# Fitting a minibinder to a coffee DNA helicase

The surface this binder covers has an exposed β-strand edge at its center, a largely hydrophobic patch rimmed with charges on one side, and a helix face on the other. It belongs to an ATP-dependent DNA helicase from Coffea, and the sequence may represent just one domain.

Target sequence: MGKSIADFHFVSDELSPGYTERLTKEIESKRNLVVPPDDLLLPQMLNSNQKLAYDLIIKACSSLEGQAFFVDDFGGTDKTFLYRALLATLRSQNHVALAVATFGIAASILPGVRTAHSRFKIPLDFSKTKSCQLSKQSSAAKLISESKLILWDEASMAKRDTIEAFDKLLKDLMDSDLPFGGKVIVFCGDFR

Starting binder, 64 residues: MISLLYDIFKKLVELLRSRGNEDTQIIGRYEKKGDKPTFHFYLADPEIQKKLQALGKKLLEEAQ

The two are predicted to dock like this:
Amino acid sequence: MGKSIADFHFVSDELSPGYTERLTKEIESKRNLVVPPDDLLLPQMLNSNQKLAYDLIIKACSSLEGQAFFVDDFGGTDKTFLYRALLATLRSQNHVALAVATFGIAASILPGVRTAHSRFKIPLDFSKTKSCQLSKQSSAAKLISESKLILWDEASMAKRDTIEAFDKLLKDLMDSDLPFGGKVIVFCGDFR
Amino acid sequence: MISLLYDIFKKLVELLRSRGNEDTQIIGRYEKKGDKPTFHFYLADPEIQKKLQALGKKLLEEAQ
């Protein structure tokens, strides 16, 4: 919020004085997010299915090899417990963890959630372009590059082109042929 | 590859639900060991998990 007028006009940030310092501070701000104290208790409150997913995903986050998870979620009042537990655990370890949704409806139940198209600049119309419109040098790209985990809710509703564009983006950002550029991705939703 | 994994995961979820396992959460985990993609499936019941893993492997091989 305390950024200069130049930062709000979104000129090419990598050409502005202090760009690298501002980018570093933005990443550090995301790493220093206050974790709700009650969310740190959530891993102990997960049911056996949720705990299985939690343990597998957290273990994967200790690896540099990248993995993708598909988690079938039938809904209900407890569907965010797994997501919140994962976010709280990683953020308490000073990792960047991001959450997105295919549609904005689910974004209201997880703090800081944006649509995947907004976060990753995924084309809405693949007949014109197949590539995400995200500059590799942008502050948004650097935040994504620093993330350890990306949760994608409503992912069962995403188009195949959307998921393929996302994978290509991460490989390009990380300069890596690993799946999703070596990141841990969790695709959540009702896959029926 | 990723879109194929979506299709396989959806098919396995639908199959499990149609056979009366509607309360069972399925987890799919994709990784690539060297050049070999692998797709693992997990759920709480180890007998169903073993069958699901075998079917998922077959579906992945058939789609390639």
């Amino acid at each position: 919020m305390g950024k200069s007028i130049a930062d709000f006009h979104f000129v090419s940030d990598e050409l502005s004085p202090g760009y690298t310092e501002r980018l570093t501070k933005e990443i550090e701000s995301k790493r220093n997010l206050v974790v709700p104290p009650d969310d740190l208790l959530l891993p102990q409150m997960l049911n056996s299915n949720q705990k299985l997913a939690y343990d597998l995903i957290i273990k994967a986050c200790s690896s540099l090899e990248g993995q993708a998870f598909f988690v079938d979620d039938f809904g209900g009042t407890d569907k965010t417990f797994l997501y919140r537990a994962l976010l709280a655990t990683l953020r308490s370890q000073n990792h960047v963890a991001l959450a997105v949704a295919t549609f904005g409806i689910a974004a209201s139940i997880l703090p800081g959630v944006r649509t995947a198209h907004s976060r990753f600049k995924i084309p809405l119309d693949f007949s014109k372009t197949k590539s995400c419109q995200l500059s590799k040098q942008s502050s948004a790209a650097k935040l994504i590059s620093e993330s350890k985990l990306i949760l994608w809710d409503e992912a069962s509703m995403a188009k195949r082109d959307t998921i393929e564009a996302f994978d290509k983006l991460l490989k390009d950002l990380m300069d890596s042929d690993l799946p999703f550029g070596g990141k841990v991705i969790v695709f959540c939703g009702d896959f029926r | 590859m990723i879109s194929l994994l979506y299709d396989i995961f959806k098919k396995l979820v639908e199959l499990l639900r149609s056979r009366g396992n509607e309360d069972t959460q399925i987890i799919g985990r994709y990784e690539k060991k060297g050049d070999k993609p692998t797709f693992h499936f997990y759920l709480a019941d180890p007998e169903i998990q073993k069958k699901l893993q075998a079917l998922g492997k077959k579906l992945l091989e058939e789609a390639q």

The binder's first strand pairs with target A68, F70 and D72. Its first helix lies across target F70, I163 and F191, while side chains from its first two strands reach target L52 and L56.

All structures and binding effects here are computed, not measured. Each design adds mutations to the baseline, the best design so far, and is compared with it.

## D7->N and I26->Y

Problem: After D7->N and I26->Y, does binding go down?

Solution: Yes, predicted binding drops sharply. In the baseline, binder D7 forms a salt bridge from the helix to target R160, and binder I26 pairs its backbone with target D72. Asparagine removes the charge, and tyrosine may crowd the strand, but the variant cannot be placed reliably, so the cause stays open.

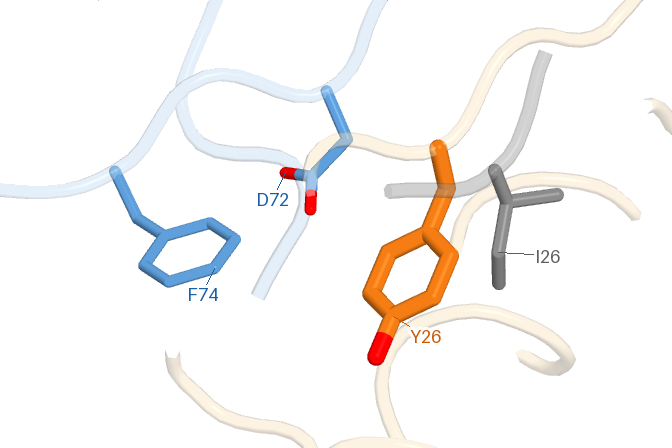
I26->Y near target D72 and F74, with the old side chain gray, the new one orange and target residues blue. Dashes in these pictures mark polar contacts in a single prediction; the text goes by what most predictions agree on, which may be fewer bonds.

## S3->A, R29->K and Y30->D

Problem: What is the verdict on S3->A, R29->K and Y30->D?

Solution: Highly detrimental, by prediction. Binder S3 and R29 originally hydrogen-bond to target E164 and Q67, respectively, while binder Y30 pairs with target A68 and rests against P179. Trading that ring for a small charged group may cost packing, though there is no trustworthy model of the new complex to check.

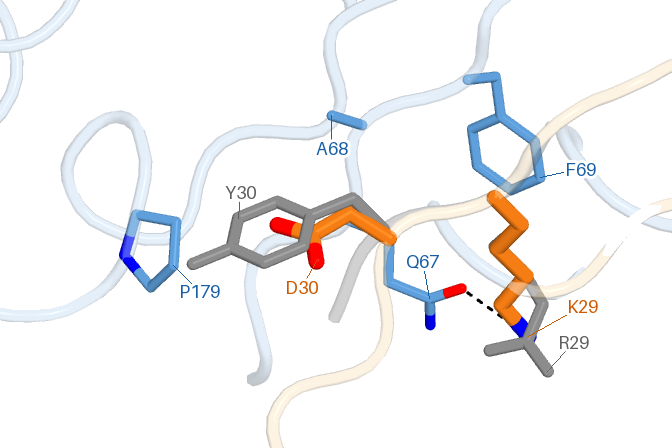
Y30->D and R29->K beside target Q67, A68, F69 and P179.

## Y42->R and L43->I

Problem: Do we keep or toss Y42->R with L43->I?

Solution: Toss; modelled binding is much worse. Binder position 42, on the second strand, still meets target L52 and L56, and position 43 still only grazes L52. A charged arginine probably suits those leucines less than a ring does. Binder R29 also loses its hydrogen bond to target Q67.

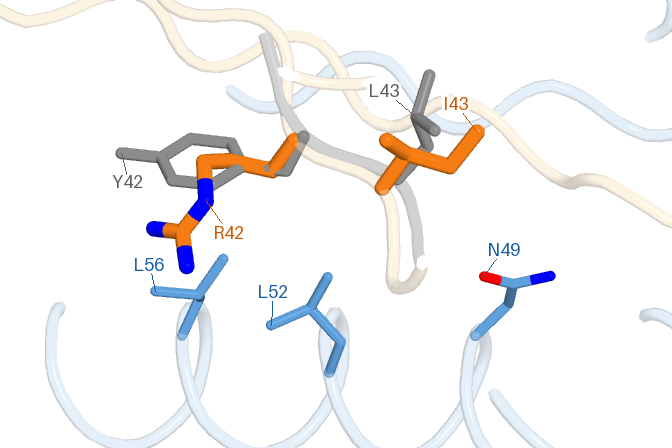
Y42->R and L43->I beside target N49, L52 and L56.

## E14->R, T24->S and Q25->M

Problem: Do E14->R, T24->S and Q25->M make the association less stable?

Solution: No, it is predicted to become more stable, and all three enter the baseline. In the binder's loop, T24 hardly reaches target F74, whereas S24 pairs with its backbone and hydrogen-bonds to target N49 and D78. Binder M25 gives up glutamine's bond to target D72 but nestles among N49, Q50, V71, D78 and L82. On the helix, binder R14 touches target R192, as glutamate does. The loop seems the likelier source of the gain, but no mutation is isolated.

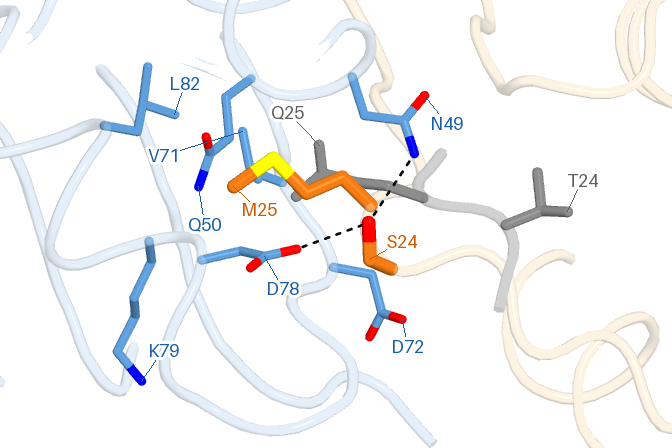
Q25->M and T24->S among target N49, Q50, V71, D72, D78 and L82.

## I2->L and F39->Y

Problem: If built, would a variant with I2->L and F39->Y beat the baseline?

Solution: Probably not; it is expected to fall short. At the helix's start, binder L2 keeps target F180 but exchanges F70 and I163 for D167. On the second strand, binder Y39 loses phenylalanine's contact with target F70. Both conservative changes appear to thin the hydrophobic packing.

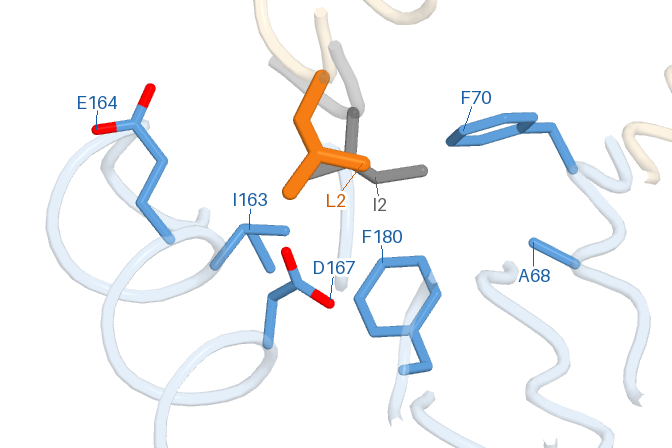
I2->L near target F70, I163, D167 and F180.

## S3->A, S24->D and F39->T

Problem: Does binding fall after S3->A, S24->D and F39->T?

Solution: Yes, computed binding falls. Binder A3 lacks serine's hydrogen bonds to target R160 and E164. Binder D24 trades a bond to target D78 for one to N47, and the short T39 no longer reaches target F70. Any of these could contribute.

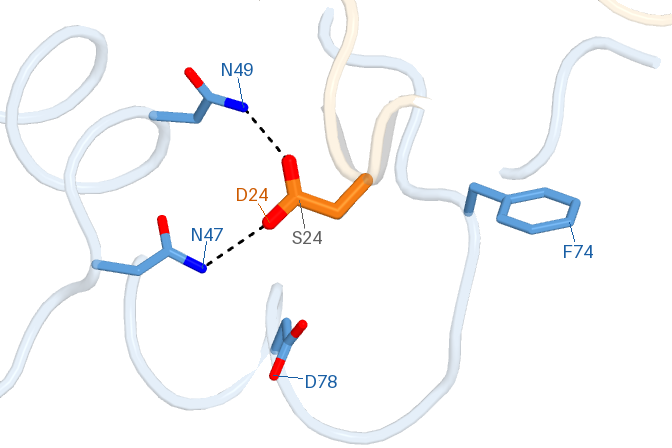
S24->D beside target N47, N49, F74 and D78.

## S18->A, D23->N and F39->T

Problem: How should we judge S18->A, D23->N and F39->T?

Solution: As detrimental to predicted binding. Binder position 18 stays off the interface, and N23 gains a backbone hydrogen bond to target N49. However, binder positions 39 and 5 both lose target F70, and binder I2 loses target I163. The F39 ring may help seat the neighboring helix.

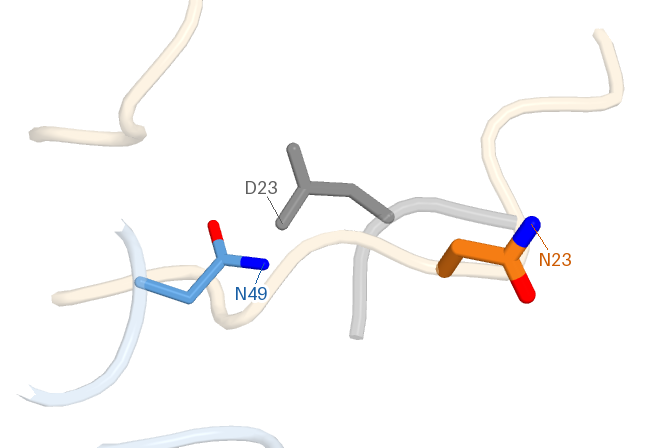
D23->N beside target N49.

## R19->E and D35->N

Problem: R19->E with D35->N: keep or toss?

Solution: Either, since expected binding is about the same; the baseline stands. Neither binder position, one in the helix and one in a loop, has a lasting target contact before or after, which probably explains why their charges matter little.

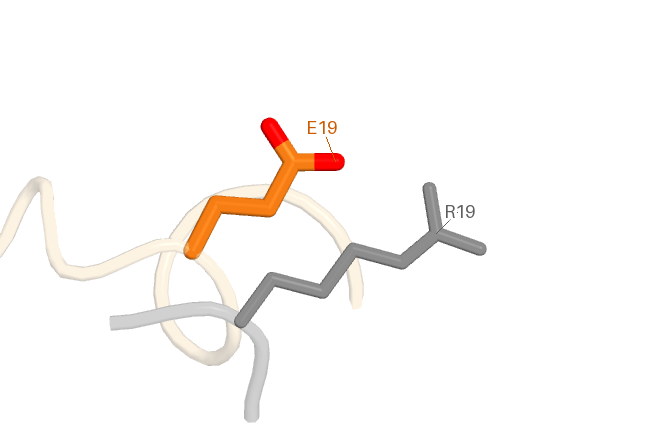
R19->E, with no target residue near enough to draw.

## M25->L, F39->T and Y42->F

Problem: Do M25->L, F39->T and Y42->F destabilize the complex?

Solution: Yes, greatly, in the prediction. The binder's branched L25 retains target N49 and Q50 but loses V71, D78 and L82. Binder T39 again misses target F70, and the helix sheds contacts with target F70 and I163. Binder F42 preserves tyrosine's packing, so the other two mutations are the stronger suspects.

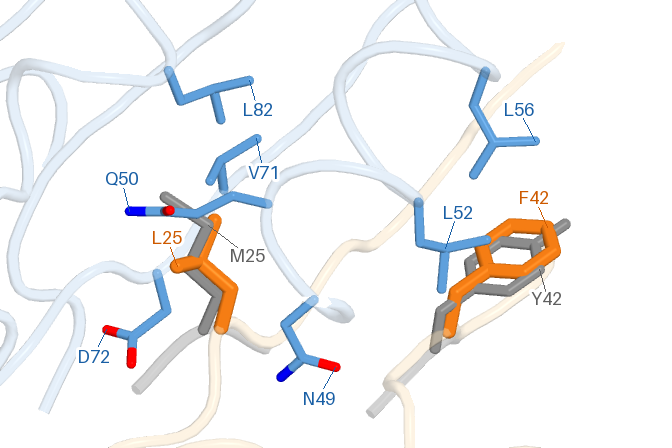
M25->L and Y42->F near target N49, Q50, L52, L56, V71 and L82.

## Y6->M and M25->E

Problem: Would a design carrying Y6->M and M25->E outperform the baseline?

Solution: Probably not; they are predicted to be even, so the baseline stays. Binder M6 loses a hydrogen bond to the backbone of target A155 but keeps its hydrophobic neighbors and adds F187. Binder E25 loses most of methionine's packing and approaches the like-charged target D73. New contacts from binder I2 to target F187 and binder K10 to target S156 may compensate, or M25 may matter less than its contacts suggest.

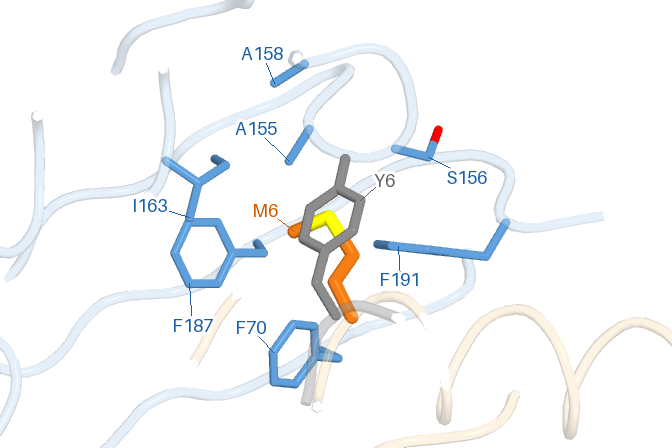
Y6->M among target F70, A155, I163, F187 and F191.

## R14->A, E22->P and R29->Q

Problem: With R14->A, E22->P and R29->Q, does binding weaken?

Solution: Yes, it weakens in the model. Binder A14 loses target R192, and P22 in the binder's loop loses target F74. Binder Q29 preserves arginine's contacts with target Q67 and F69, which points tentatively to the first two mutations.

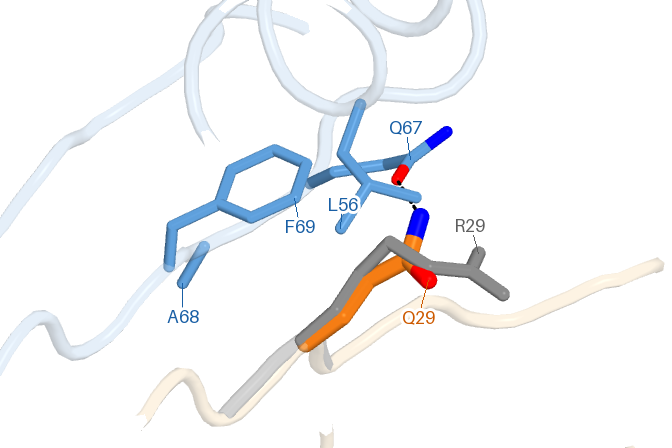
R29->Q beside target L56, Q67, A68 and F69.

## D23->L, S24->K and I27->L

Problem: What is the verdict on D23->L, S24->K and I27->L?

Solution: Severely detrimental to computed binding. Binder position 23 has little contact to lose, but the long K24 forfeits all of serine's hydrogen bonds to the target. On the first strand, binder L27 keeps target A53 while shifting from L52 to F69. The helix loses contacts too, suggesting a disturbance that spreads.

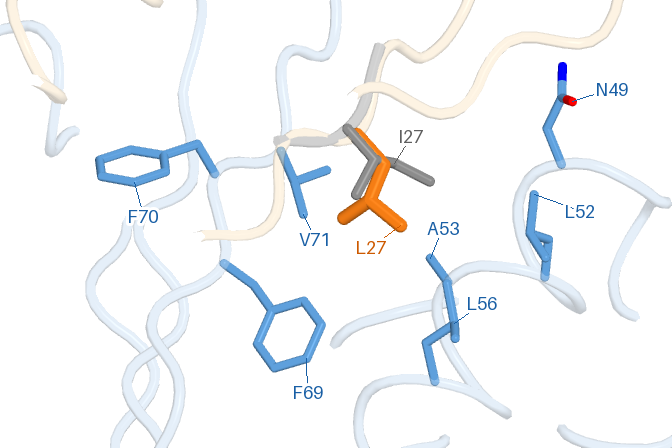
I27->L near target L52, A53, L56 and F69.

## D23->L, E31->K and F39->M

Problem: Are D23->L, E31->K and F39->M worth keeping?

Solution: Toss them; predicted binding worsens. Binder L23 remains peripheral, K31 gains a salt bridge to target E65, and M39 still touches target F70. Binder R29 loses its hydrogen bond to target Q67, but otherwise the contacts do not explain the decline.

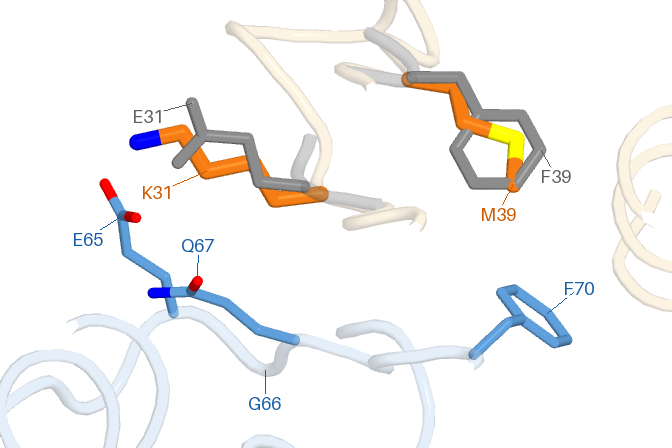
E31->K and F39->M near target E65, Q67 and F70.

## S3->G and S18->A

Problem: Do S3->G and S18->A loosen the association?

Solution: No, modelled stability is about the same, and the baseline is unchanged. Binder G3 gives up hydrogen bonds to target R160 and E164, while position 18 remains away from the target. Those bonds seem dispensable, perhaps because water can replace them at the rim.

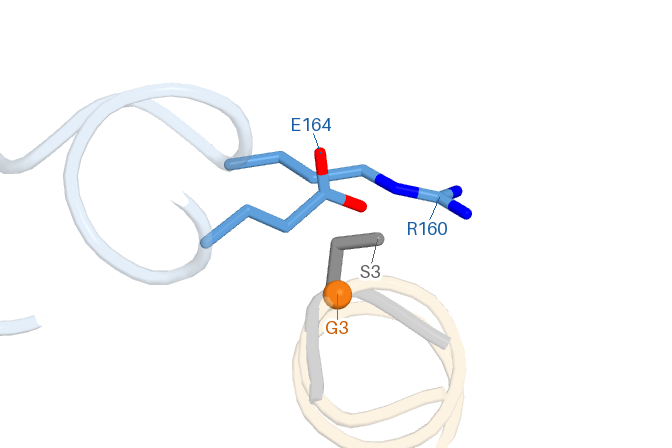
S3->G beside target R160 and E164.

## T38->V and A44->V

Problem: Suppose we build T38->V with A44->V: would it beat the baseline?

Solution: Most likely, yes; predicted binding improves, and both join the baseline. Binder A44 only brushes target N49, whereas the larger V44 sits against S48 and N49. Binder position 38 has no persistent target contact either way, though valine may favor its strand. Added packing, a steadier fold or both could be responsible.

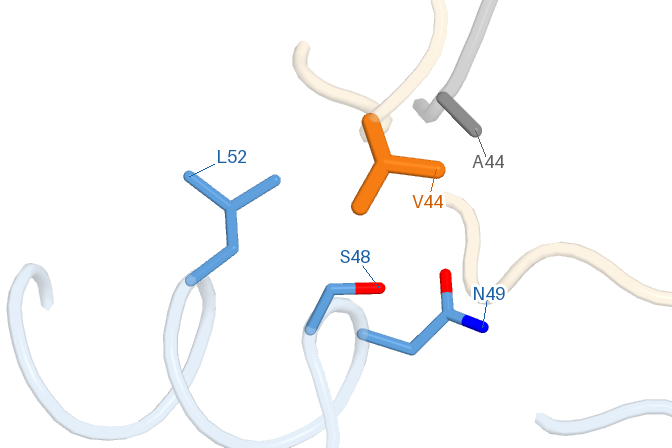
A44->V beside target S48, N49 and L52.

## M25->T, I27->M and Y42->L

Problem: After M25->T, I27->M and Y42->L, does binding decline?

Solution: Yes, steeply, by prediction. Binder T25 replaces methionine's broad packing with a hydrogen bond to target D73. Binder M27 gains target F69 and V71 but leaves L52, and binder L42 scarcely reaches target L56. Together they appear to loosen the hold on the target's helix face.

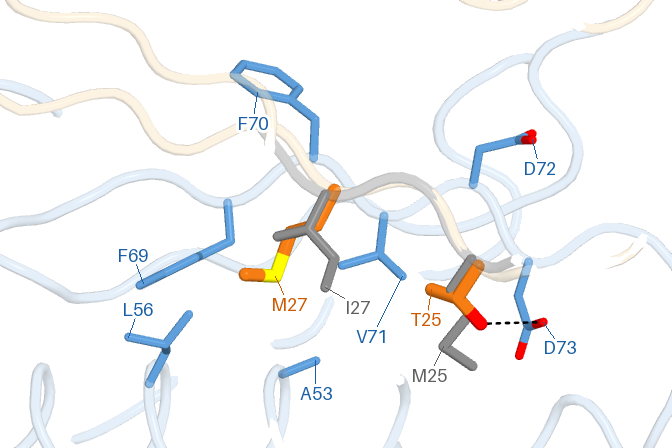
M25->T and I27->M near target A53, L56, F69, V71 and D73.

## Y6->F and F9->K

Problem: How do we rate Y6->F with F9->K?

Solution: As very detrimental to expected binding. Binder F6 lacks the hydroxyl that can bond to target A155. Binder F9 lies against target F70, V71, D72 and F191, so lysine would put a charge in largely nonpolar surroundings. That is plausibly the greater cost, but no dependable bound arrangement emerges to confirm it.

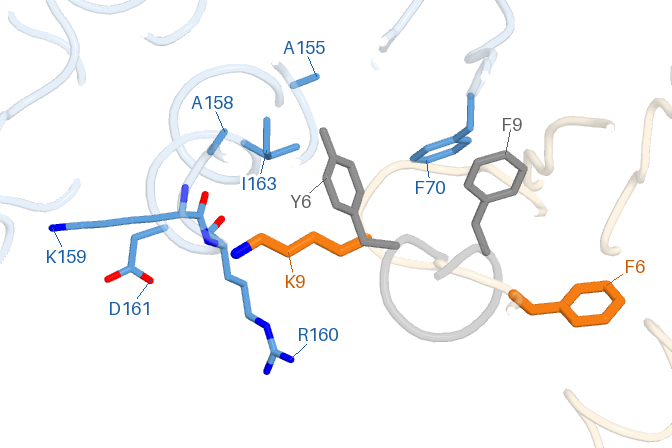
Y6->F and F9->K, laid onto the baseline's pose, near target F70, A155, R160 and I163.

## R14->I and R17->F

Problem: R14->I with R17->F: keep or toss?

Solution: Toss; computed binding is far worse. Binder I14 still touches target R192. So does binder F17, but it loses arginine's salt bridge to target D72 and its packing against F74. Leaving that aspartate without its charged partner is a likely penalty.

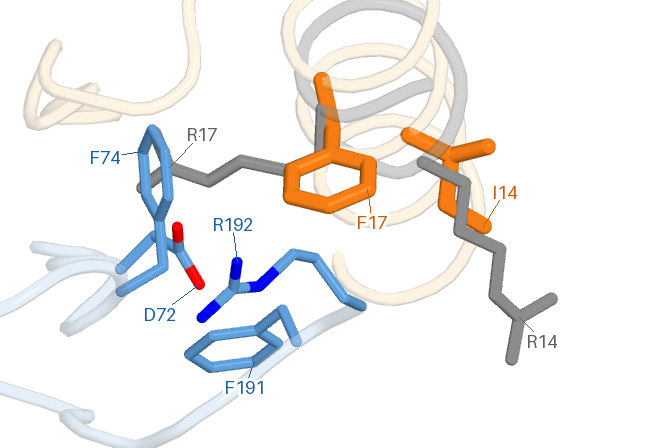
R17->F and R14->I near target D72, F74, F191 and R192.

## What this target wants

The best design carries E14->R, T24->S, Q25->M, T38->V and A44->V, and is predicted to bind far better than the start.

Final sequence: MISLLYDIFKKLVRLLRSRGNEDSMIIGRYEKKGDKPVFHFYLVDPEIQKKLQALGKKLLEEAQ

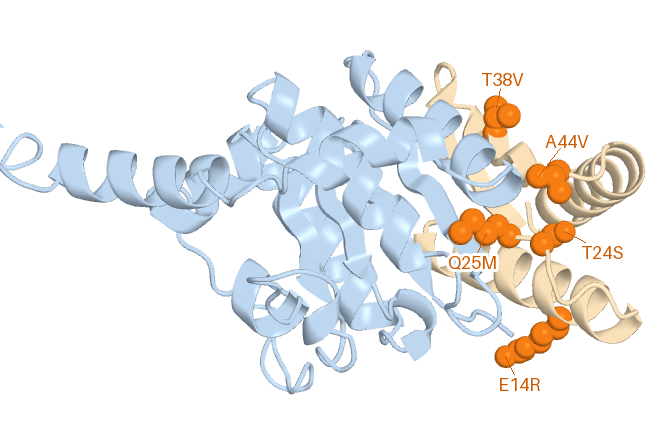
The final complex, with the target pale blue, the binder pale orange and side chains that differ from the start as orange spheres.

The predictions favor a strand whose I26, G28 and Y30 backbones pair with target D72, F70 and A68. Beside it, they favor hydrophobic binder residues at 2, 5, 6, 9 and 39 over the patch around target F70, I163 and F191. Binder D7, R17 and E22 supply opposite charges to target R160, D72 and R192.

Toward the target's helix face, the favored binder combination is a small S24, a flexible M25, a branched I27, an aromatic ring at 42 and valine at 44. The hydrogen bonds of S24 are not among the final model's contacts, so its role is uncertain.

The predictions discourage charge at binder positions 9, 30 and 42, removing the salt bridges at 7 and 17, and replacing F39. They appear more tolerant at 3, 18, 19 and 35. Because every design changes several residues together, each of these preferences remains an inference.